# Variants of a minibinder against a Strongyloidea GSKIP domain-containing protein

The target is a GSKIP domain-containing protein from Strongyloidea.

Target sequence: MRSQLEEEAVEAVREFSYAVQSLCISEMLPRTNELLFLNLTTLEGKSYCIELTAKGWRIASNRADCMNGDFRQLHVHTQYFESLNQLLDSISPSYRQRFGEKLNEKLSNLGK

Starting binder sequence: NSSKYLSSEEVARARIDSLGETYEEQKDDLTDEDKKAIVDMIKEQIGEDYIKEFGLKKHPALQELLNQ

Modelled complex:
Amino acid sequence: MRSQLEEEAVEAVREFSYAVQSLCISEMLPRTNELLFLNLTTLEGKSYCIELTAKGWRIASNRADCMNGDFRQLHVHTQYFESLNQLLDSISPSYRQRFGEKLNEKLSNLGK
Amino acid sequence: NSSKYLSSEEVARARIDSLGETYEEQKDDLTDEDKKAIVDMIKEQIGEDYIKEFGLKKHPALQELLNQ
């Protein structure tokens, strides 16, 4: 049985695959109905571990399968984003460019 | 079953272990302001009830931090 949180994560993996090198739900870190982690590699090749809860999407660390990042950069690791789009906007300039190119392509196709 | 489905208590233990290891590695590089923010984050992630229930024997530096 999949939780609503797990359904949200699976859909995010599908939705954002065009704009990242990889995004997958962590097999190593804890999962509950109220908590899961994803491992993200951006188009720039940078790795992140992302926590997903009812509070939103949090950059847990700069390393796959790691719940806690550099405590000297705790302001990065305590912020919650309402959407993965907002999180990716904050860390991946290539995502912003790719999203804009995809949107322009869709608008051009609709215009014709 | 590709993921480990854990209870809230098991998650709290895993978080405490990860936090304790990370803190031990970094503590000598942290300011007092950093340490205060870490305390706040730990209380949000774990909750004081689980910290008290599980104890921090395996992580003495983390226990010292939280006893301030």
């Amino acid at each position: 049985m999949r939780s609503q949180l797990e359904e949200e994560a699976v859909e995010a993996v599908r939705e954002f695959s065009y704009a990242v090198q990889s995004l997958c739900i962590s097999e190593m870190l804890p999962r509950t109905n109220e908590l899961l982690f994803l491992n993200l590699t951006t188009l720039e090749g940078k790795s992140y571990c992302i926590e997903l809860t009812a509070k939103g999407w949090r950059i847990a660390s700069n390393r796959a399968d790691c719940m806690n990042g550099d405590f000297r950069q705790l302001h990065v690791h305590t912020q919650y984003f309402e959407s993965l789009n907002q999180l990716l906007d904050s860390i991946s300039p290539s995502y912003r460019q790719r999203f804009g190119e995809k949107l322009n392509e869709k608008l051009s196709n609709l215009g014709k | 079953n590709s993921s480990k489905y854990l209870s809230s208590e098991e998650v709290a233990r895993a978080r405490i272990d990860s936090l304790g290891e990370t803190y031990e590695e970094q503590k000598d590089d942290l300011t007092d302001e950093d340490k205060k923010a870490i305390v706040d984050m730990i209380k949000e992630q774990i909750g004081e009830d689980y910290i008290k229930e599980f104890g921090l024997k395996k992580h003495p530096a983390l226990q010292e931090l939280l006893n301030q």

All structures and changes in binding described here are computed predictions, not laboratory measurements.

## Trial 1: D34N

Modeling suggests that, upon the D34N swap, the binder gains a great deal of affinity for the target. Position 34 lies in the binder's second helix, where aspartate and asparagine alike only graze target F71 and R72. Elsewhere, binder Q26 gains a hydrogen bond to the backbone of target G69. The direct contacts do not explain so large a gain, although the site may prefer a small, uncharged side chain. The D34N variant becomes the current lead.

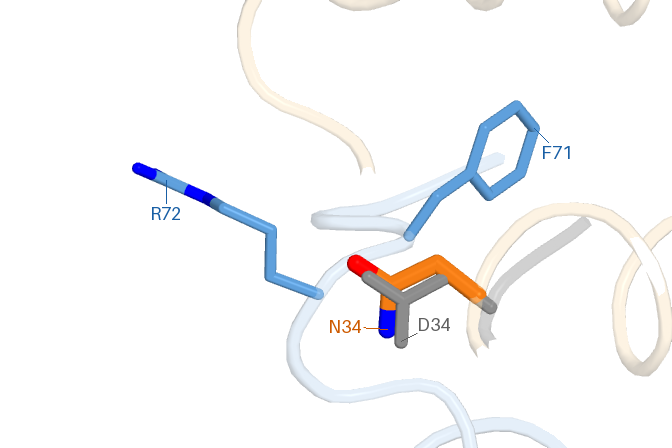
D34N beside target F71 and R72, with the old side chain in gray, the new one in orange and target residues in blue. In every panel, a dashed line is a polar contact in that particular model; a bond that most other predictions lack is treated as absent in the text.

## Trial 2: Y5V

Once Y5V is introduced, the predicted interaction with the target weakens. Y5, in the binder's N-terminal loop, lies against target R31, T32 and N33 and hydrogen bonds to target E6. Valine keeps only the contact with T32, probably because its short, branched side chain cannot cover the surface that a flat ring does. The current lead keeps Y5.

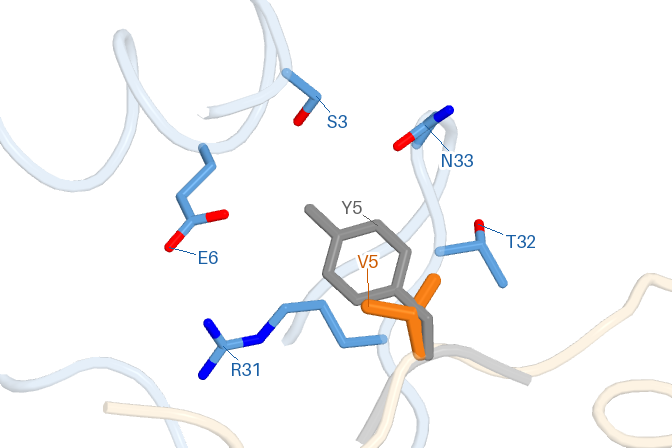
Y5V with target S3, E6, R31, T32 and N33.

## Trial 3: N34F

It would seem that N34F leaves predicted affinity far lower. Binder N34 sits at the margin of target F71 and R72, and with phenylalanine in its place the binder cannot be positioned reliably on the target. A bulky ring may be hard to accommodate here, but there are no dependable new contacts to examine. The swap is dropped.

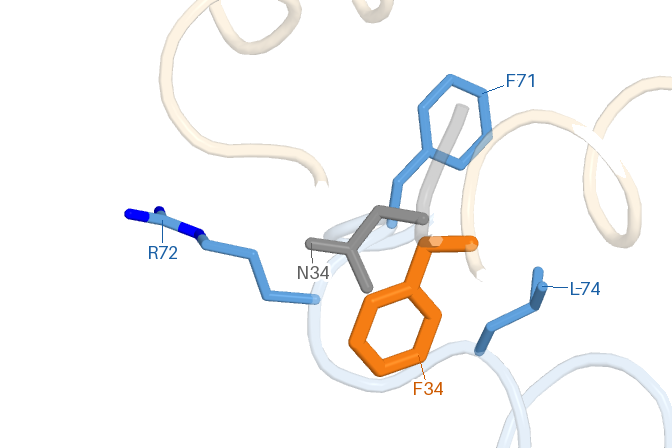
N34F with target F71, R72 and L74.

## Trial 4: S18N

Modeling suggests that S18N costs the binder much of its affinity. S18, in the binder's first helix, rests against target M67 and hydrogen bonds to target N68. The variant yields no trustworthy binding arrangement. Asparagine is larger than serine but can also form hydrogen bonds, and the cause of so large a loss is unclear. The current lead retains S18.

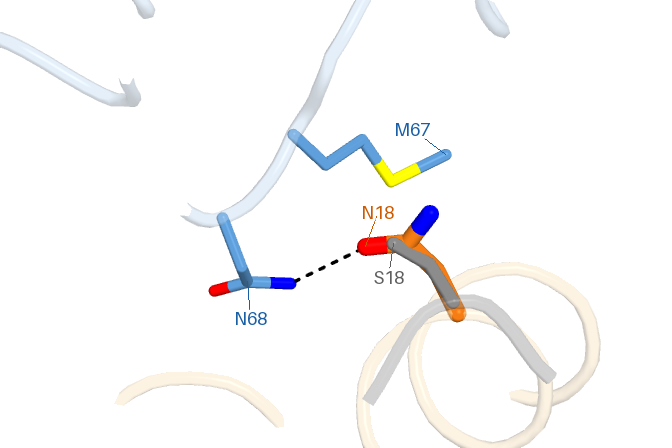
S18N with target M67 and N68.

## Trial 5: E44Q

Once E44Q is in place, the computed interaction weakens. E44, in the binder's second helix, forms a salt bridge with target K55, whereas glutamine only brushes target K55 and Y80. Because glutamine is nearly the same size as glutamate, the missing negative charge is the likely cause. The swap is not kept.

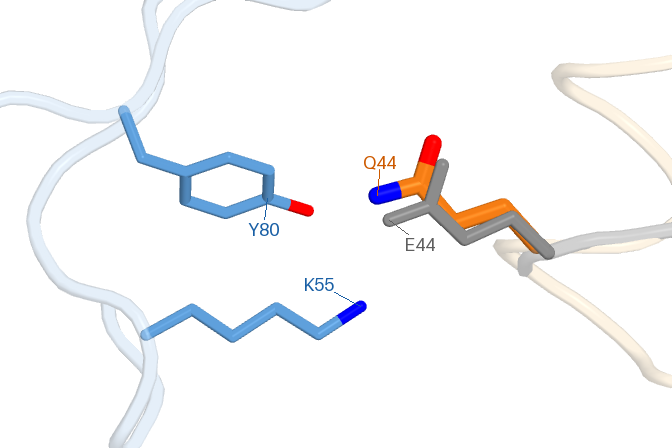
E44Q with target K55 and Y80.

## Trial 6: Y5W

Y5W appears to leave predicted affinity lower. Tryptophan still lies against target R31 and T32 but lacks tyrosine's contact with target N33 and its hydrogen bond to target E6. Binder R15 gains a contact with target L35, while binder S18 loses its contact with target M67. These shifts suggest that the larger ring alters how the binder sits, so that being aromatic is not enough. The current lead is unchanged.

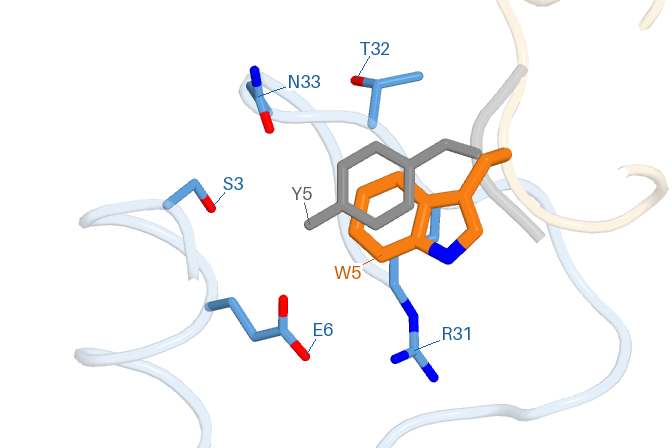
Y5W with target S3, E6, R31, T32 and N33.

## Trial 7: N34Q

Modeling indicates that, upon N34Q, the binder loses affinity. The longer amide makes a hydrogen bond to the backbone of target R72, which also gains a salt bridge with binder D29 and a contact with binder L30. However, binder Q26 loses its hydrogen bond to the target G69 backbone and its packing against target F71. The extra reach may favor R72 at the expense of the rest of this target loop. N34 stays.

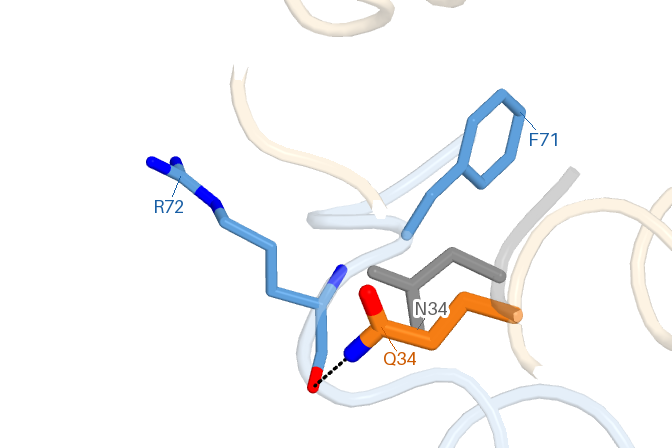
N34Q with target F71 and R72.

## Trial 8: E44M

Once E44M is introduced, the modeled interaction weakens. The salt bridge from binder E44 to target K55 gives way to a glancing contact with the same lysine. Methionine is long and flexible but uncharged, which supports the inference that charge is what matters at this position. The current lead keeps E44.

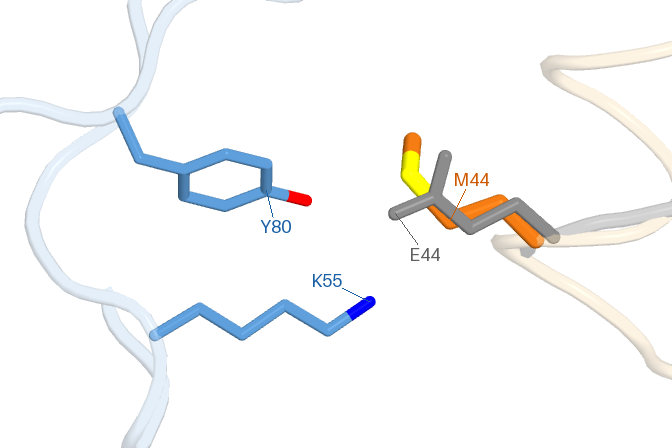
E44M with target K55 and Y80.

## Trial 9: N34Y

It would seem that N34Y leaves computed affinity much lower. Where asparagine makes only marginal contact, tyrosine settles against target R72 and L74. Binder Q26 now meets target D70, and binder D29 forms a salt bridge with target R72. In exchange, binder T22 parts from target N68, and Q26 loses both its bond to the target G69 backbone and its packing against target F71. The ring plausibly disturbs the fit of the binder's first helix. The swap is set aside.

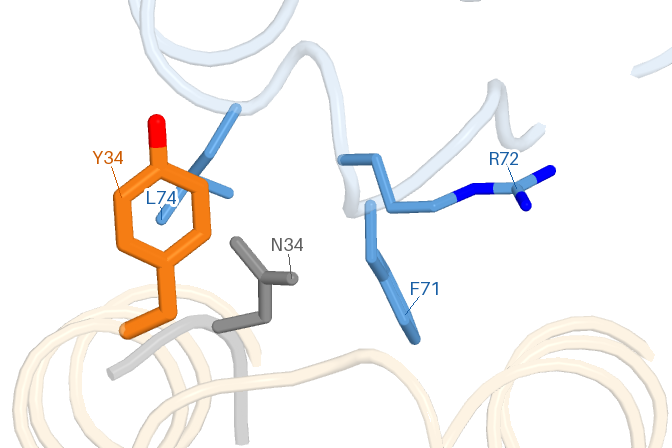
N34Y with target F71, R72 and L74.

## Trial 10: N34E

Modeling suggests that, upon N34E, affinity falls sharply. Glutamate merely skims target R72, forming no salt bridge, and lacks asparagine's light contact with target F71. Binder R15 gains packing against target M67 and binder D29 pairs with target R72, but binder T22 and Q26 lose the same contacts as with N34Y. Both acids fare worse than their matching amides, so negative charge seems unfavorable here despite the nearby arginine. The current lead retains N34.

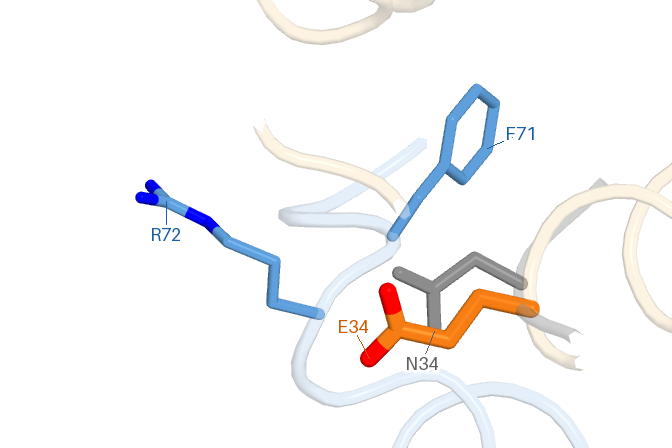
N34E with target F71 and R72.

## Trial 11: L6V and T22K

Once L6V and T22K are introduced together, the predicted interaction strengthens. In the binder's N-terminal loop, valine preserves leucine's packing against target P30 and its main-chain hydrogen bond with target R31. In the first helix, threonine touches target N68 and F71, and lysine only F71. Binder Q26 trades its bond to target G69 and its packing against F71 for a hydrogen bond and packing with target D70, while binder Y5 loses target N33. Neither swap can be credited alone, and both enter the current lead.

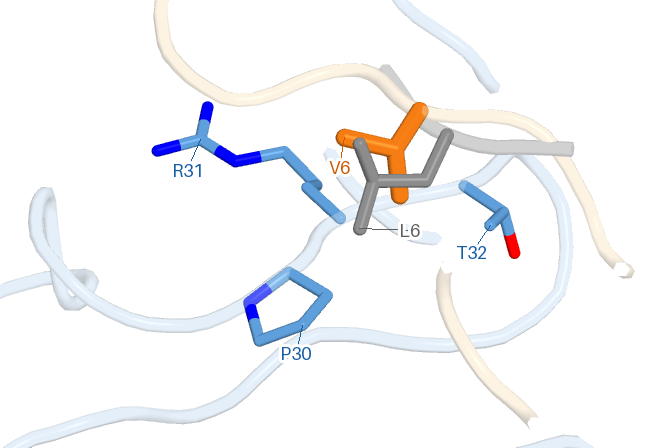
L6V with target P30, R31 and T32.

## Trial 12: K4Q

It would seem that K4Q leaves predicted affinity about where it was. Both residues, in the binder's N-terminal loop, hydrogen bond through their backbone to the backbone of target R31. Such a bond requires no particular side chain, which probably explains the tolerance. The current lead keeps K4.

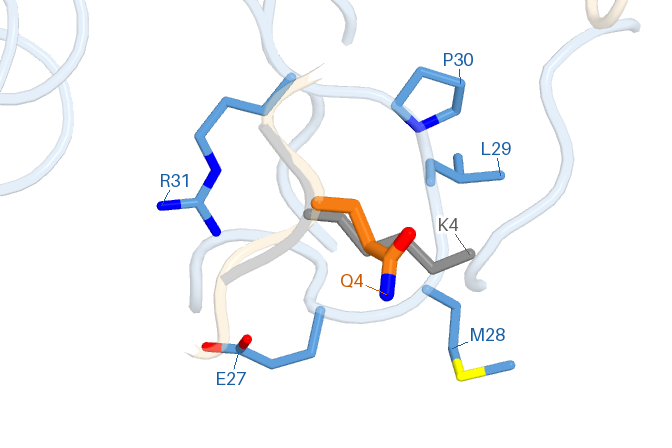
K4Q with target E27, M28, L29, P30 and R31.

## Trial 13: V6Y and S18N

Modeling suggests that, with V6Y and S18N combined, the binder loses affinity. Binder Y6 keeps valine's contact with target P30 and its backbone bond with target R31. Binder N18, like serine, touches target M67 and hydrogen bonds to target N68, and binder K22 gains a contact with N68. These contacts do not account for the loss. Trial 4 casts suspicion on S18N, but the background differs and V6Y is not tested alone. Neither swap is kept.

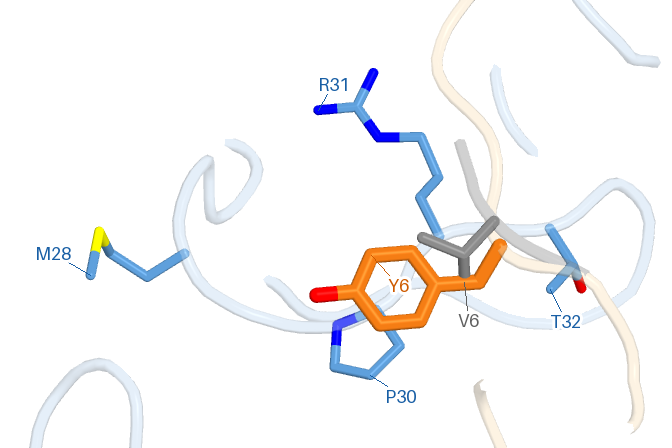
V6Y with target M28, P30, R31 and T32.

## Trial 14: I38L

Once I38L is made, the computed interaction strengthens. From the binder's second helix, both isomers nestle against target F71 and L74. Binder L30 gains a contact with target R72, and binder M41 loses one with target F71. Leucine branches farther from the backbone and is generally more favorable in a helix, so it may fit this hydrophobic patch better or steady the helix. I38L joins the current lead.

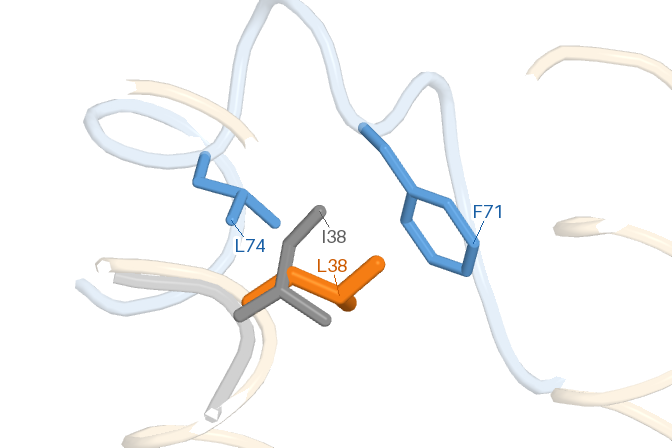
I38L with target F71 and L74.

## Trial 15: Y23F

Y23F appears to leave modeled affinity essentially unchanged. In the binder's first helix, either ring sits against target F71, suggesting that the tyrosine hydroxyl adds little to this nonpolar contact. The current lead retains Y23.

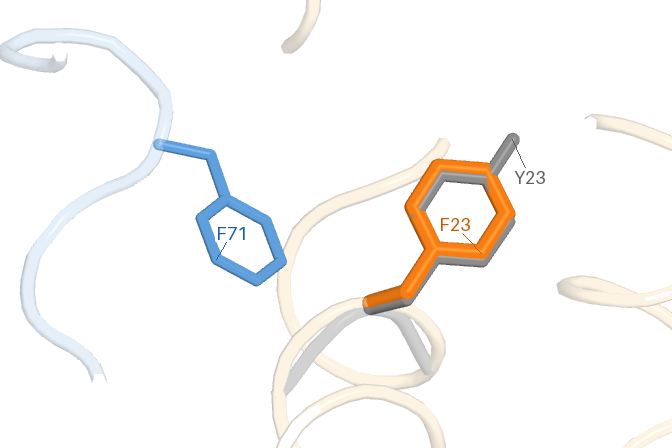
Y23F with target F71.

## Trial 16: Y5F

Modeling suggests that, upon Y5F, the binder retains about the same affinity. In the current lead, Y5 hydrogen bonds to target S3 and E6 and lies against target R31 and T32. Phenylalanine gives up the hydrogen bonds but keeps the packing. Together with the valine and tryptophan variants, this implies that the ring's size and shape matter more than its hydroxyl. The swap is not carried forward.

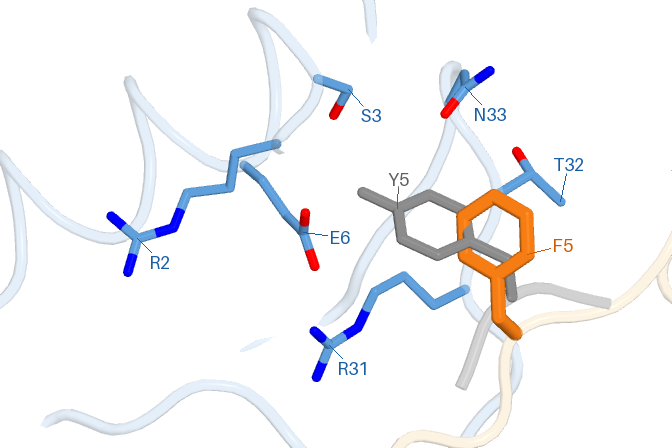
Y5F with target R2, S3, E6, R31, T32 and N33.

## Trial 17: Y23H and E44Q

Once Y23H and E44Q are introduced, the predicted interaction weakens greatly. In the current lead, Y23 meets target F71 and E44 pairs with target K55, but the variant has no reliably placed complex. E44Q is unfavorable alone in trial 5, and the smaller, more polar histidine may add to the loss by partnering F71 poorly. Their shares cannot be separated, and both swaps are dropped.

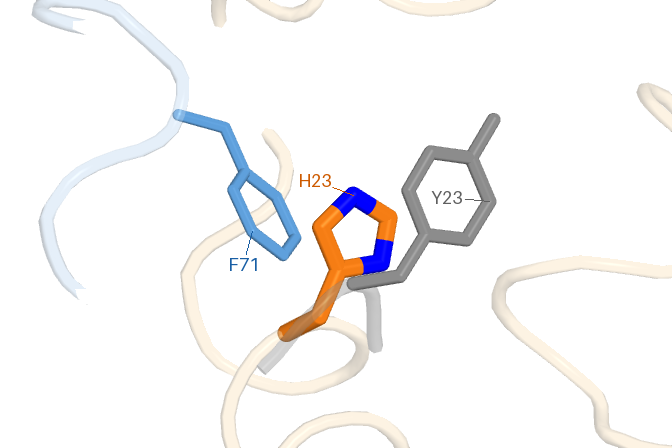
Y23H with target F71, the variant being laid onto the earlier design's pose.

## Final design and what the target favors

The best design overall is that of trial 14. It carries L6V, T22K, D34N and I38L, has a confidently modeled interface, and is predicted to bind far better than the starting binder.

Final binder sequence: NSSKYVSSEEVARARIDSLGEKYEEQKDDLTDENKKALVDMIKEQIGEDYIKEFGLKKHPALQELLNQ

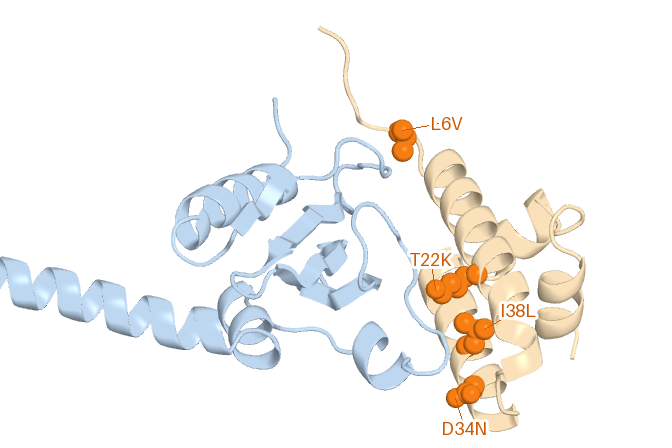
The whole final complex, with the target in pale blue, the binder in pale orange and the side chains that differ from the start as orange spheres.

The predictions favor a binder that surrounds target F71 with largely nonpolar surface, supplied here by binder L19, K22, Y23, L30 and L38. Binder L38 and M41 extend this patch to target L74, and M41 reaches target T78. Leucine is preferred to isoleucine at binder position 38, while tyrosine and phenylalanine serve about equally at 23. Along the same target loop, binder S18 hydrogen bonds to target N68, and binder Q26 to target D70 and the F71 backbone. Serine is favored over asparagine at 18. At binder position 34, which makes little direct contact, the small, neutral asparagine is preferred to every alternative tried.

The binder's N-terminal loop lies along target P30 to T32. Here the predictions favor a single aromatic ring at binder position 5 and accept lysine or glutamine at 4. Binder V6 supplies packing and a backbone hydrogen bond, although its advantage is seen only together with K22. Salt bridges join binder R15 to target E51, a pairing left untested, and binder E44 to target K55, where a negative charge on the binder is favored.

The predictions argue against acidic, longer or aromatic side chains at binder position 34, valine or tryptophan at 5, asparagine at 18 and neutral residues at 44. Tyrosine at 6 and histidine at 23 remain doubtful, since each appears only in an unfavorable pair. As N34Q and N34Y illustrate, a swap can add contacts of its own and still lower predicted affinity, so it is best judged across the whole interface.